Sequence edits in a minibinder against a blue copper domain protein

The target was a blue (type 1) copper domain-containing protein from Nitrososphaerota.

Target sequence: MVVVSEPTTIVEPEPEAEPEPEAEPEPEAEPEPEAEPEPEAETSPMTLTISIPKGVGVPGCEETNECYSPYEISVAVGTTVTWINDDIAAHTVTSGNFPEHDGLFDSSIFMSGETFEITFSDARTFDYYCFVHPWMAGTVNVE

Starting minibinder sequence: QIQTYEFNFKGYSFLFEYDPNEKYNRVTIFKKGEYKFYMYFPSDQSDPKKVEKFIKENFDRFIAR

Backbone model:
Amino acid sequence: MVVVSEPTTIVEPEPEAEPEPEAEPEPEAEPEPEAEPEPEAETSPMTLTISIPKGVGVPGCEETNECYSPYEISVAVGTTVTWINDDIAAHTVTSGNFPEHDGLFDSSIFMSGETFEITFSDARTFDYYCFVHPWMAGTVNVE
Amino acid sequence: QIQTYEFNFKGYSFLFEYDPNEKYNRVTIFKKGEYKFYMYFPSDQSDPKKVEKFIKENFDRFIAR
Repeated sequence: MVVVSEPTTIVEPEPEAEPEPEAEPEPEAEPEPEAEPEPEAETSPMTLTISIPKGVGVPGCEETNECYSPYEISVAVGTTVTWINDDIAAHTVTSGNFPEHDGLFDSSIFMSGETFEITFSDARTFDYYCFVHPWMAGTVNVE
Repeated sequence: QIQTYEFNFKGYSFLFEYDPNEKYNRVTIFKKGEYKFYMYFPSDQSDPKKVEKFIKENFDRFIAR
């Protein structure tokens, strides 16, 4: 089968319409202002991240309070805090003071690259630790 | 001068090793002879029977996942 590849269109239609300069677009109706921001300050749904850094599966980081980073934070009621395990060892976020668990939260074991998250609804201080590495401790102050 | 204490629970084996030169004493956890991970206890909390009780009471929180 022979393919003819020269579909030469000899027709040159004369361009008719000259380009008409259009009126610039009319200003849109102003975007309706959203409802004024509610007082989020009382219920700010902030997200904060706490890292479990590489190398904390052996003692040492507690001497500089770097086993959870940051070691101590203060957040408003309603804040969501996320722990990310940036270490290669398994860790926990367990409320209380080793060896005691006060029953308020417990991530169980979570592995490298995994996360655990809490939205704090009570204004109080929460101490926490790693169940398997007792030198690891941190604090969340909720106010 | 490591002392050892071993126990089994729910298909896991636990080897507690006390080393007076360390701040922390460790328990090695095995399943079917395979090493899984370490747990640590401060040296002033190194009573093997209390360590065993603590692990058994908290087993479902760290092993069952």

All structures were computed, and every effect on affinity came from comparing predicted interfaces rather than from measurement.

The first variant, Y24L in the binder's third strand, was expected to reduce affinity. Leucine removed an aromatic ring and its hydroxyl, but neither design could be placed reliably on the target, so contacts offered no explanation. The starting design remained the baseline.

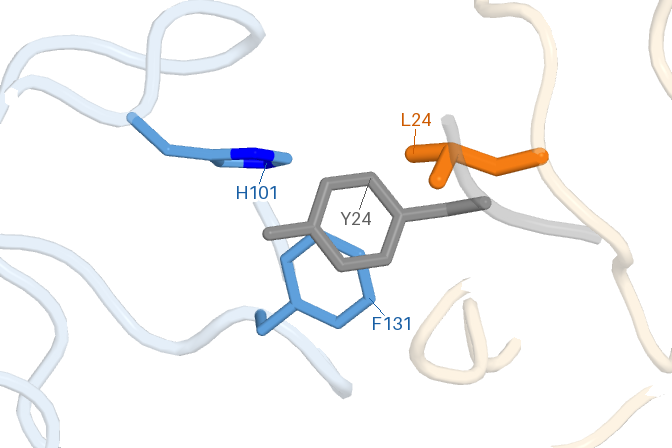
Y24L near target His101 and Phe131, with the old binder overlaid on the new pose, the old side chain gray, the new one orange and target residues blue. The close-ups each come from a single predicted structure, whose polar contacts are dashed; the text counts only contacts that most of the models share.

Together, P42E, R61K and A64L were also expected to lower affinity. They altered the binder's fourth strand, its helix and a loop, respectively. The binding mode stayed uncertain, and no single edit could be blamed.

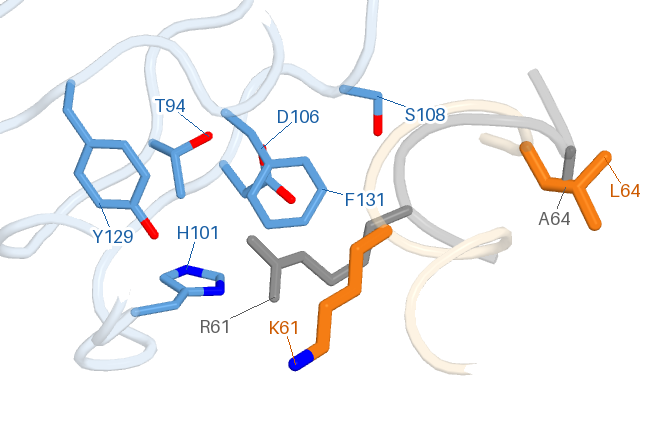
R61K and A64L, with target residues including His101, Asp106 and Phe131.

With F41E, affinity was expected to fall. A hydrophobic ring in the binder's fourth strand became a carboxylate, but without a dependable model of the complex the cause remained open.

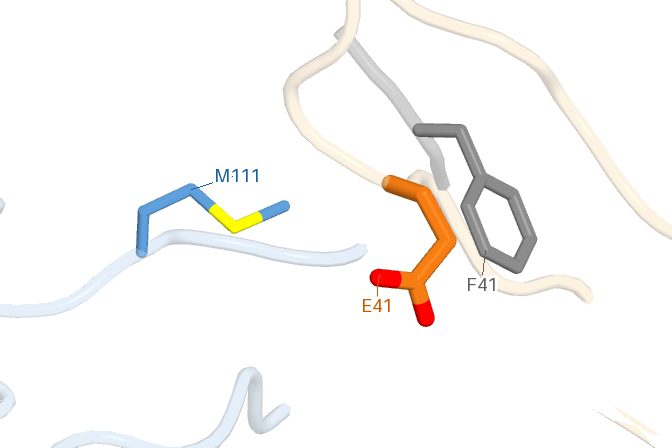
F41E near target Met111, with the old binder overlaid on the new pose.

F62Y, in the binder's helix, was expected to enhance affinity greatly. The complex now had a well-defined arrangement, in which Tyr62 lay against target Thr92, Asp106, Ser108 and Phe131 and formed a hydrogen bond to Asp106. Tyrosine differs from phenylalanine only by a hydroxyl, which probably anchored the ring on this partly polar patch. This variant became the baseline.

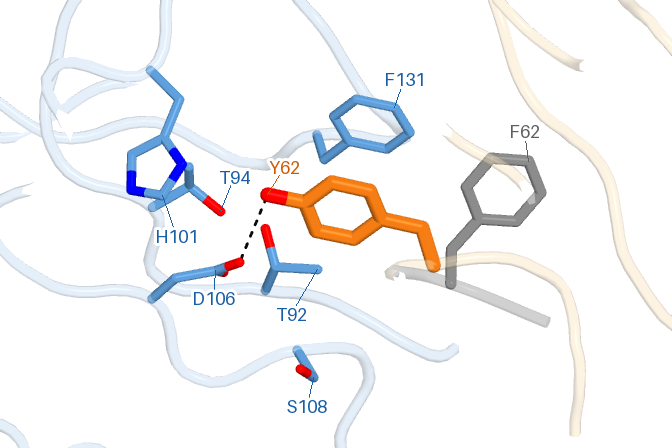
F62Y in overlay, with target residues including Thr92, Asp106, Ser108 and Phe131.

Pairing Q45I with N58M was expected to reduce affinity. In a binder loop, Gln45 had rested on target Pro99, whereas Ile45 only grazed target Phe98. In the helix, Met58 met target Phe131 as Asn58 had, and the binder moved on the target. The added hydrophobicity brought no net benefit, and both edits were dropped.

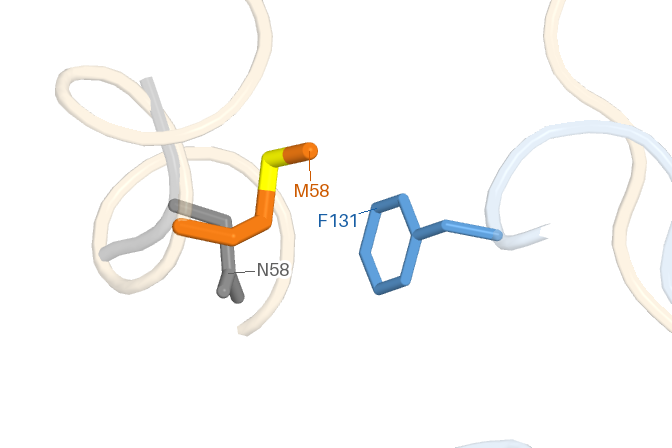
N58M beside target Phe131.

A large loss of affinity was expected from Y24A, M39I and R65E. In the baseline, binder Tyr24 contacted target Pro59, Pro134 and Trp135, binder Met39 contacted target Phe131 and Val132, and binder Arg65 reached target Ile109. The variant had no reliable placement. Stripping a ring from the proline and tryptophan patch was a plausible cause, although the other edits could have contributed.

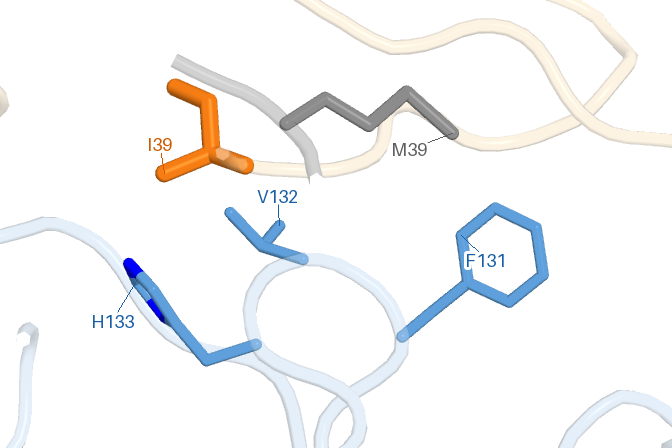
M39I with target Phe131, Val132 and His133.

The variant carrying Y24F, K31Y and Q45T was expected to reduce affinity sharply, and its position on the target became uncertain. Binder residue 24 kept its ring but lost its hydroxyl, Lys31 had made no consistent target contact, and threonine shortened the side chain that had met target Pro99. These effects could not be separated.

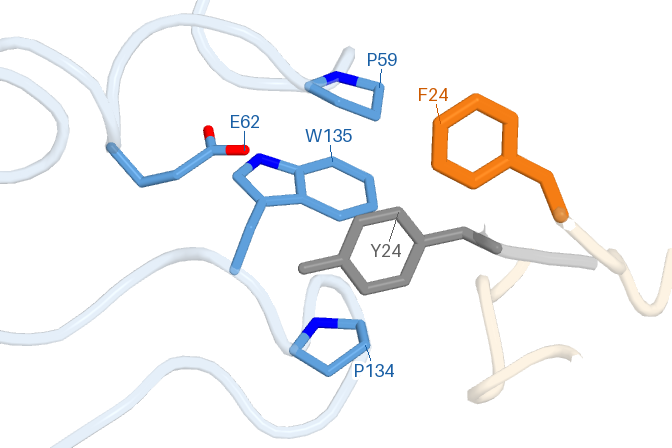
Y24F overlaid on the earlier pose, with target Pro59, Glu62, Pro134 and Trp135.

Y24M with R65D was likewise expected to weaken affinity greatly, leaving no trustworthy binding mode. Flexible methionine may have been a poor substitute for a flat ring against the target's prolines, while aspartate lacked the long aliphatic stretch that arginine could offer target Ile109.

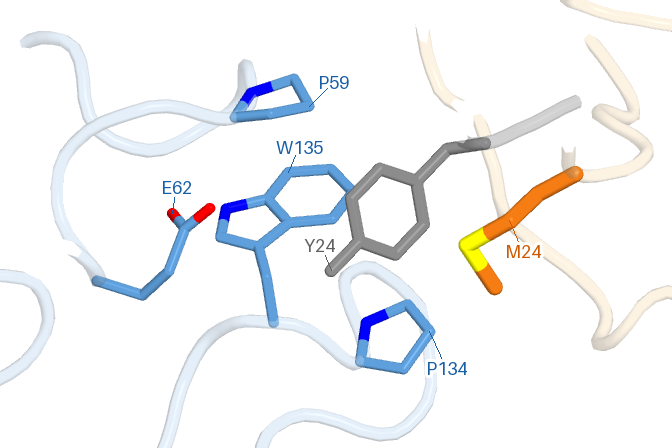
Y24M with target Pro59, Glu62, Pro134 and Trp135.

R65S alone was expected to leave affinity about unchanged. Serine at the binder's C-terminus gave up the contact with target Ile109, the binder shifted, and its Arg61 parted from target Asp106. Those contacts therefore seemed dispensable, which pointed suspicion toward Tyr24 in the earlier combinations. The baseline kept Arg65.

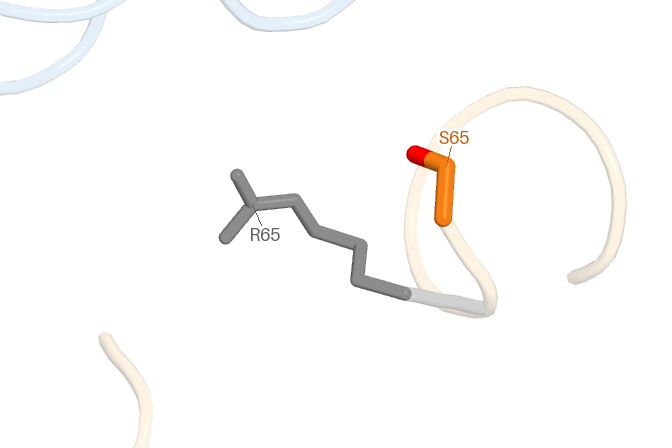
R65S in overlay, with no target residue close enough to be drawn.

Y35L and F41V, both in the binder's fourth strand, were expected to enhance affinity substantially. Local contacts did not explain this: residue 35 had no steady partner before or after, and residue 41 only brushed target Pro134 in both designs. The binder did reposition, bringing its Phe54 onto target Phe98 while its Gln45 and Arg61 left target Pro99 and Asp106, respectively. The benefit may thus have come indirectly, from better seating. Both edits joined F62Y in the baseline.

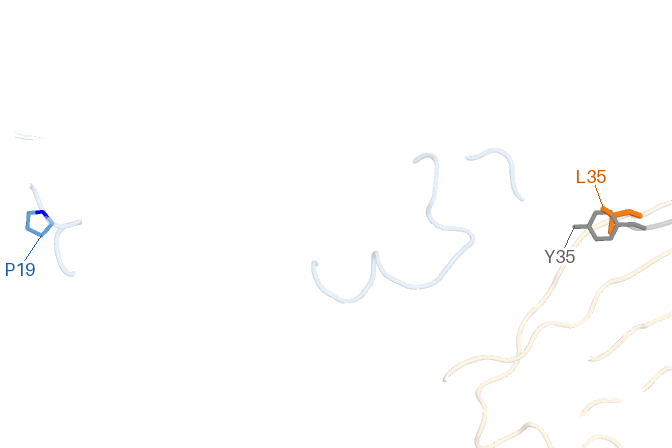
Y35L with target Pro19.

Affinity was expected to drop steeply with Y24F, P42E and N58L, and the complex could no longer be modelled with confidence. Besides altering Tyr24, these edits replaced binder Pro42, which had sat against target Phe98 and Pro134, and binder Asn58, which had met target Phe131. A charge in the nonpolar surroundings of residue 42 may have been costly, but that edit was not isolated.

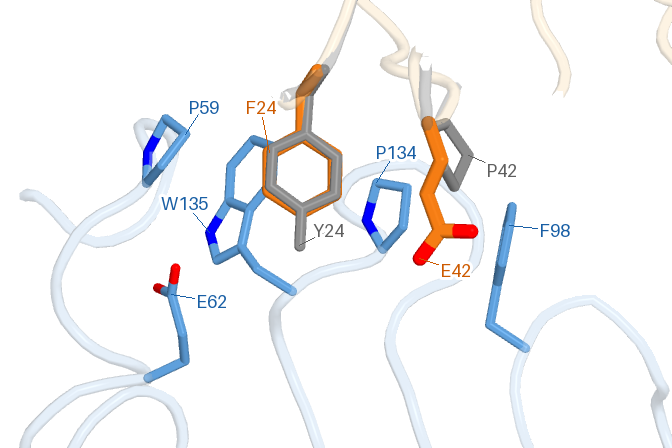
Y24F and P42E overlaid on the earlier pose, with target Pro59, Glu62, Phe98, Pro134 and Trp135.

The single edit Y62R was expected to reduce affinity. Arg62 formed a salt bridge with target Asp106 and a hydrogen bond to His101, and still touched Phe131, but it lost tyrosine's contacts with target Thr92 and Ser108. As the binder shifted, its Ile63 reached target Phe131 and its Arg65 paired with target Glu114. The new interactions apparently did not make up for the fit of the phenol ring, so Tyr62 stayed.

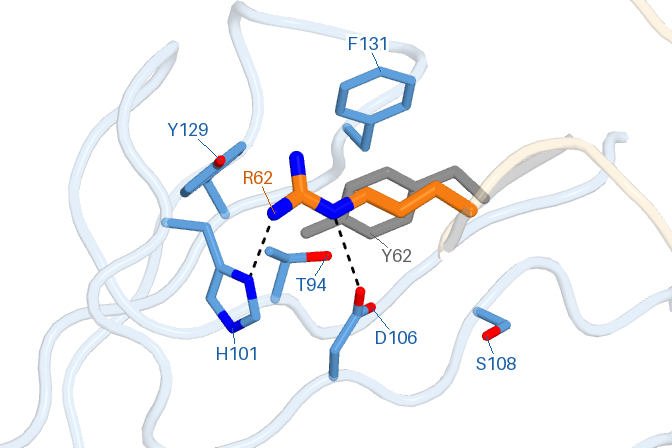
Y62R in overlay, with target residues including His101, Asp106 and Phe131.

Combining Y24M, Y40I and Y62W was expected to reduce affinity severely, and no dependable arrangement emerged. Binder Tyr40 had lain against target His133, Pro134 and Trp135, with a backbone hydrogen bond to the backbone of Val132. Isoleucine could in principle keep that bond but not the aromatic face, and tryptophan at 62 was bulkier and lacked the hydroxyl. Any of the three lost tyrosines might have mattered.

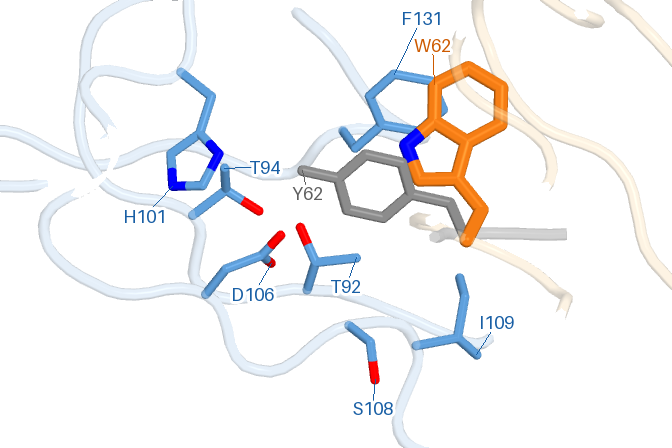
Y62W overlaid on the earlier pose, with target residues including Thr92, Asp106, Ser108 and Phe131.

N25D, F37L and V41I together were expected to enhance affinity. In the binder's fourth strand, Phe37 had only skimmed target Ile109 and Val132, whereas Leu37 settled against Ile109. Binder residue 25 had no lasting target contact in either form, and Ile41 lost valine's faint touch on target Pro134. Closer aliphatic packing at 37 was a reasonable, unproven explanation. All three edits entered the baseline.

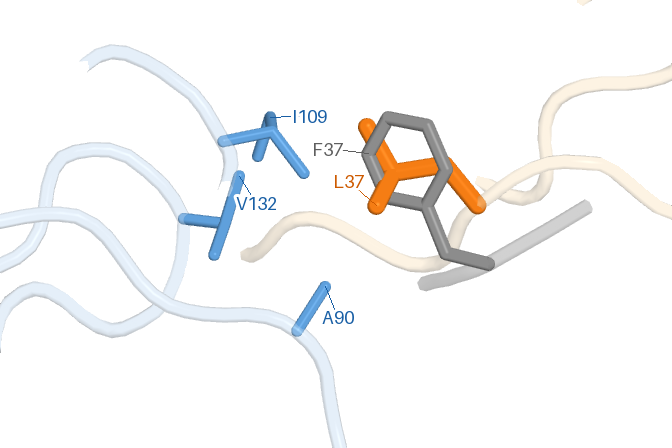
F37L with target Ala90, Ile109 and Val132.

For Y24W with Y62F, the expected result was a large reduction in affinity. Trp24 retained the same target partners as tyrosine. Phe62 contacted target Phe131 and Val132 but lost Thr92, Ser108 and Asp106, including the hydrogen bond. Binder Tyr40 also left target Pro134, while binder Arg61 gained target His101. The result agreed with the earlier value of the hydroxyl at 62, though the bulk of Trp24 may have played a part.

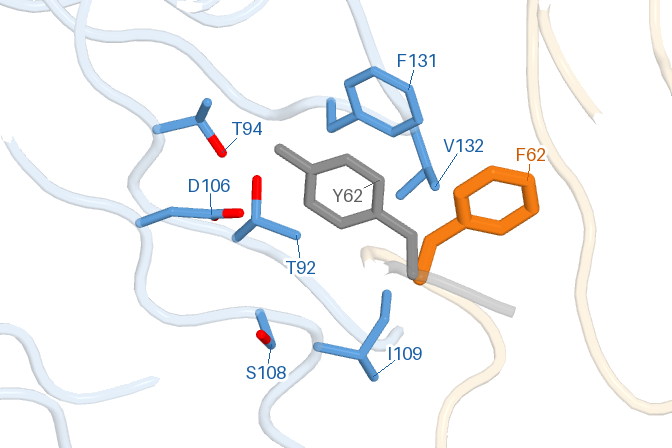
Y62F with target residues including Thr92, Asp106, Ser108, Phe131 and Val132.

N58L with R65M was expected to diminish affinity greatly. Binder Leu58 still lay against target Phe131, and Met65 kept only a glancing contact with target Ile109, changes too modest to explain the loss. Since serine had been tolerated at 65 in an earlier baseline, replacing Asn58 was the likelier cause, although it was never tested alone.

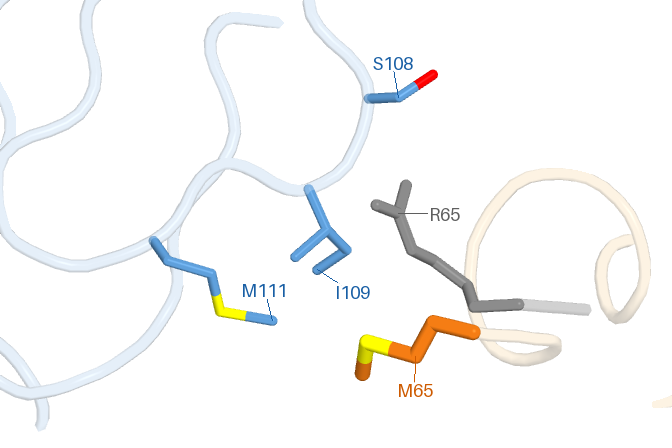
R65M with target Ser108, Ile109 and Met111.

The best design overall carried N25D, Y35L, F37L, F41I (by way of valine) and F62Y. Together these were expected to enhance affinity greatly over the start, and the interface was predicted with confidence.

Final sequence: QIQTYEFNFKGYSFLFEYDPNEKYDRVTIFKKGELKLYMYIPSDQSDPKKVEKFIKENFDRYIAR

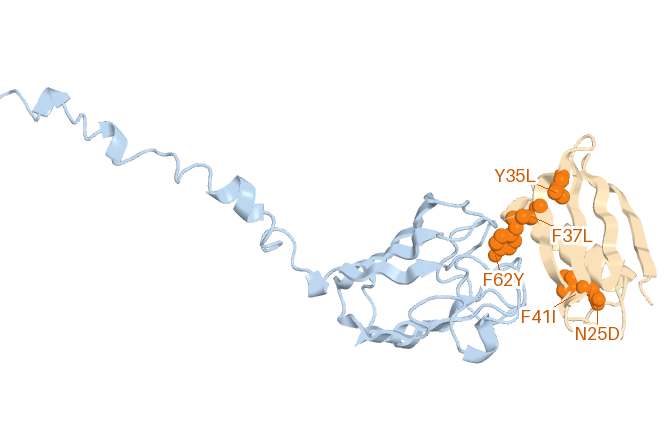
The final complex, with the target pale blue, the binder pale orange and side chains that differ from the start as orange spheres.

Against this target, the predictions most clearly favored tyrosine at binder position 62, with a ring for target Phe131 and a hydroxyl for target Asp106. They also favored keeping binder Tyr24 and Tyr40 against the target patch around Pro134 and Trp135, with Tyr40 bonded through its backbone to target Val132. Every variant that replaced Tyr24 fared worse, though most carried other edits too.

Nonpolar binder side chains filled out the preferred interface: Leu37 on target Ile109, Met39 on Phe131 and Val132, Pro42 on Phe98 and Pro134, and Phe54 on Phe98, Pro99 and Phe131. Aliphatic residues at binder positions 35 and 41 were favored jointly despite little direct contact, while position 65 tolerated serine.

The predictions argued against arginine at binder position 62 and glutamate at 41 and, from combined edits only, against glutamate at 42 and hydrophobic replacements for Asn58. They favored side chains matched to their local patch over simply adding hydrophobic bulk or salt bridges.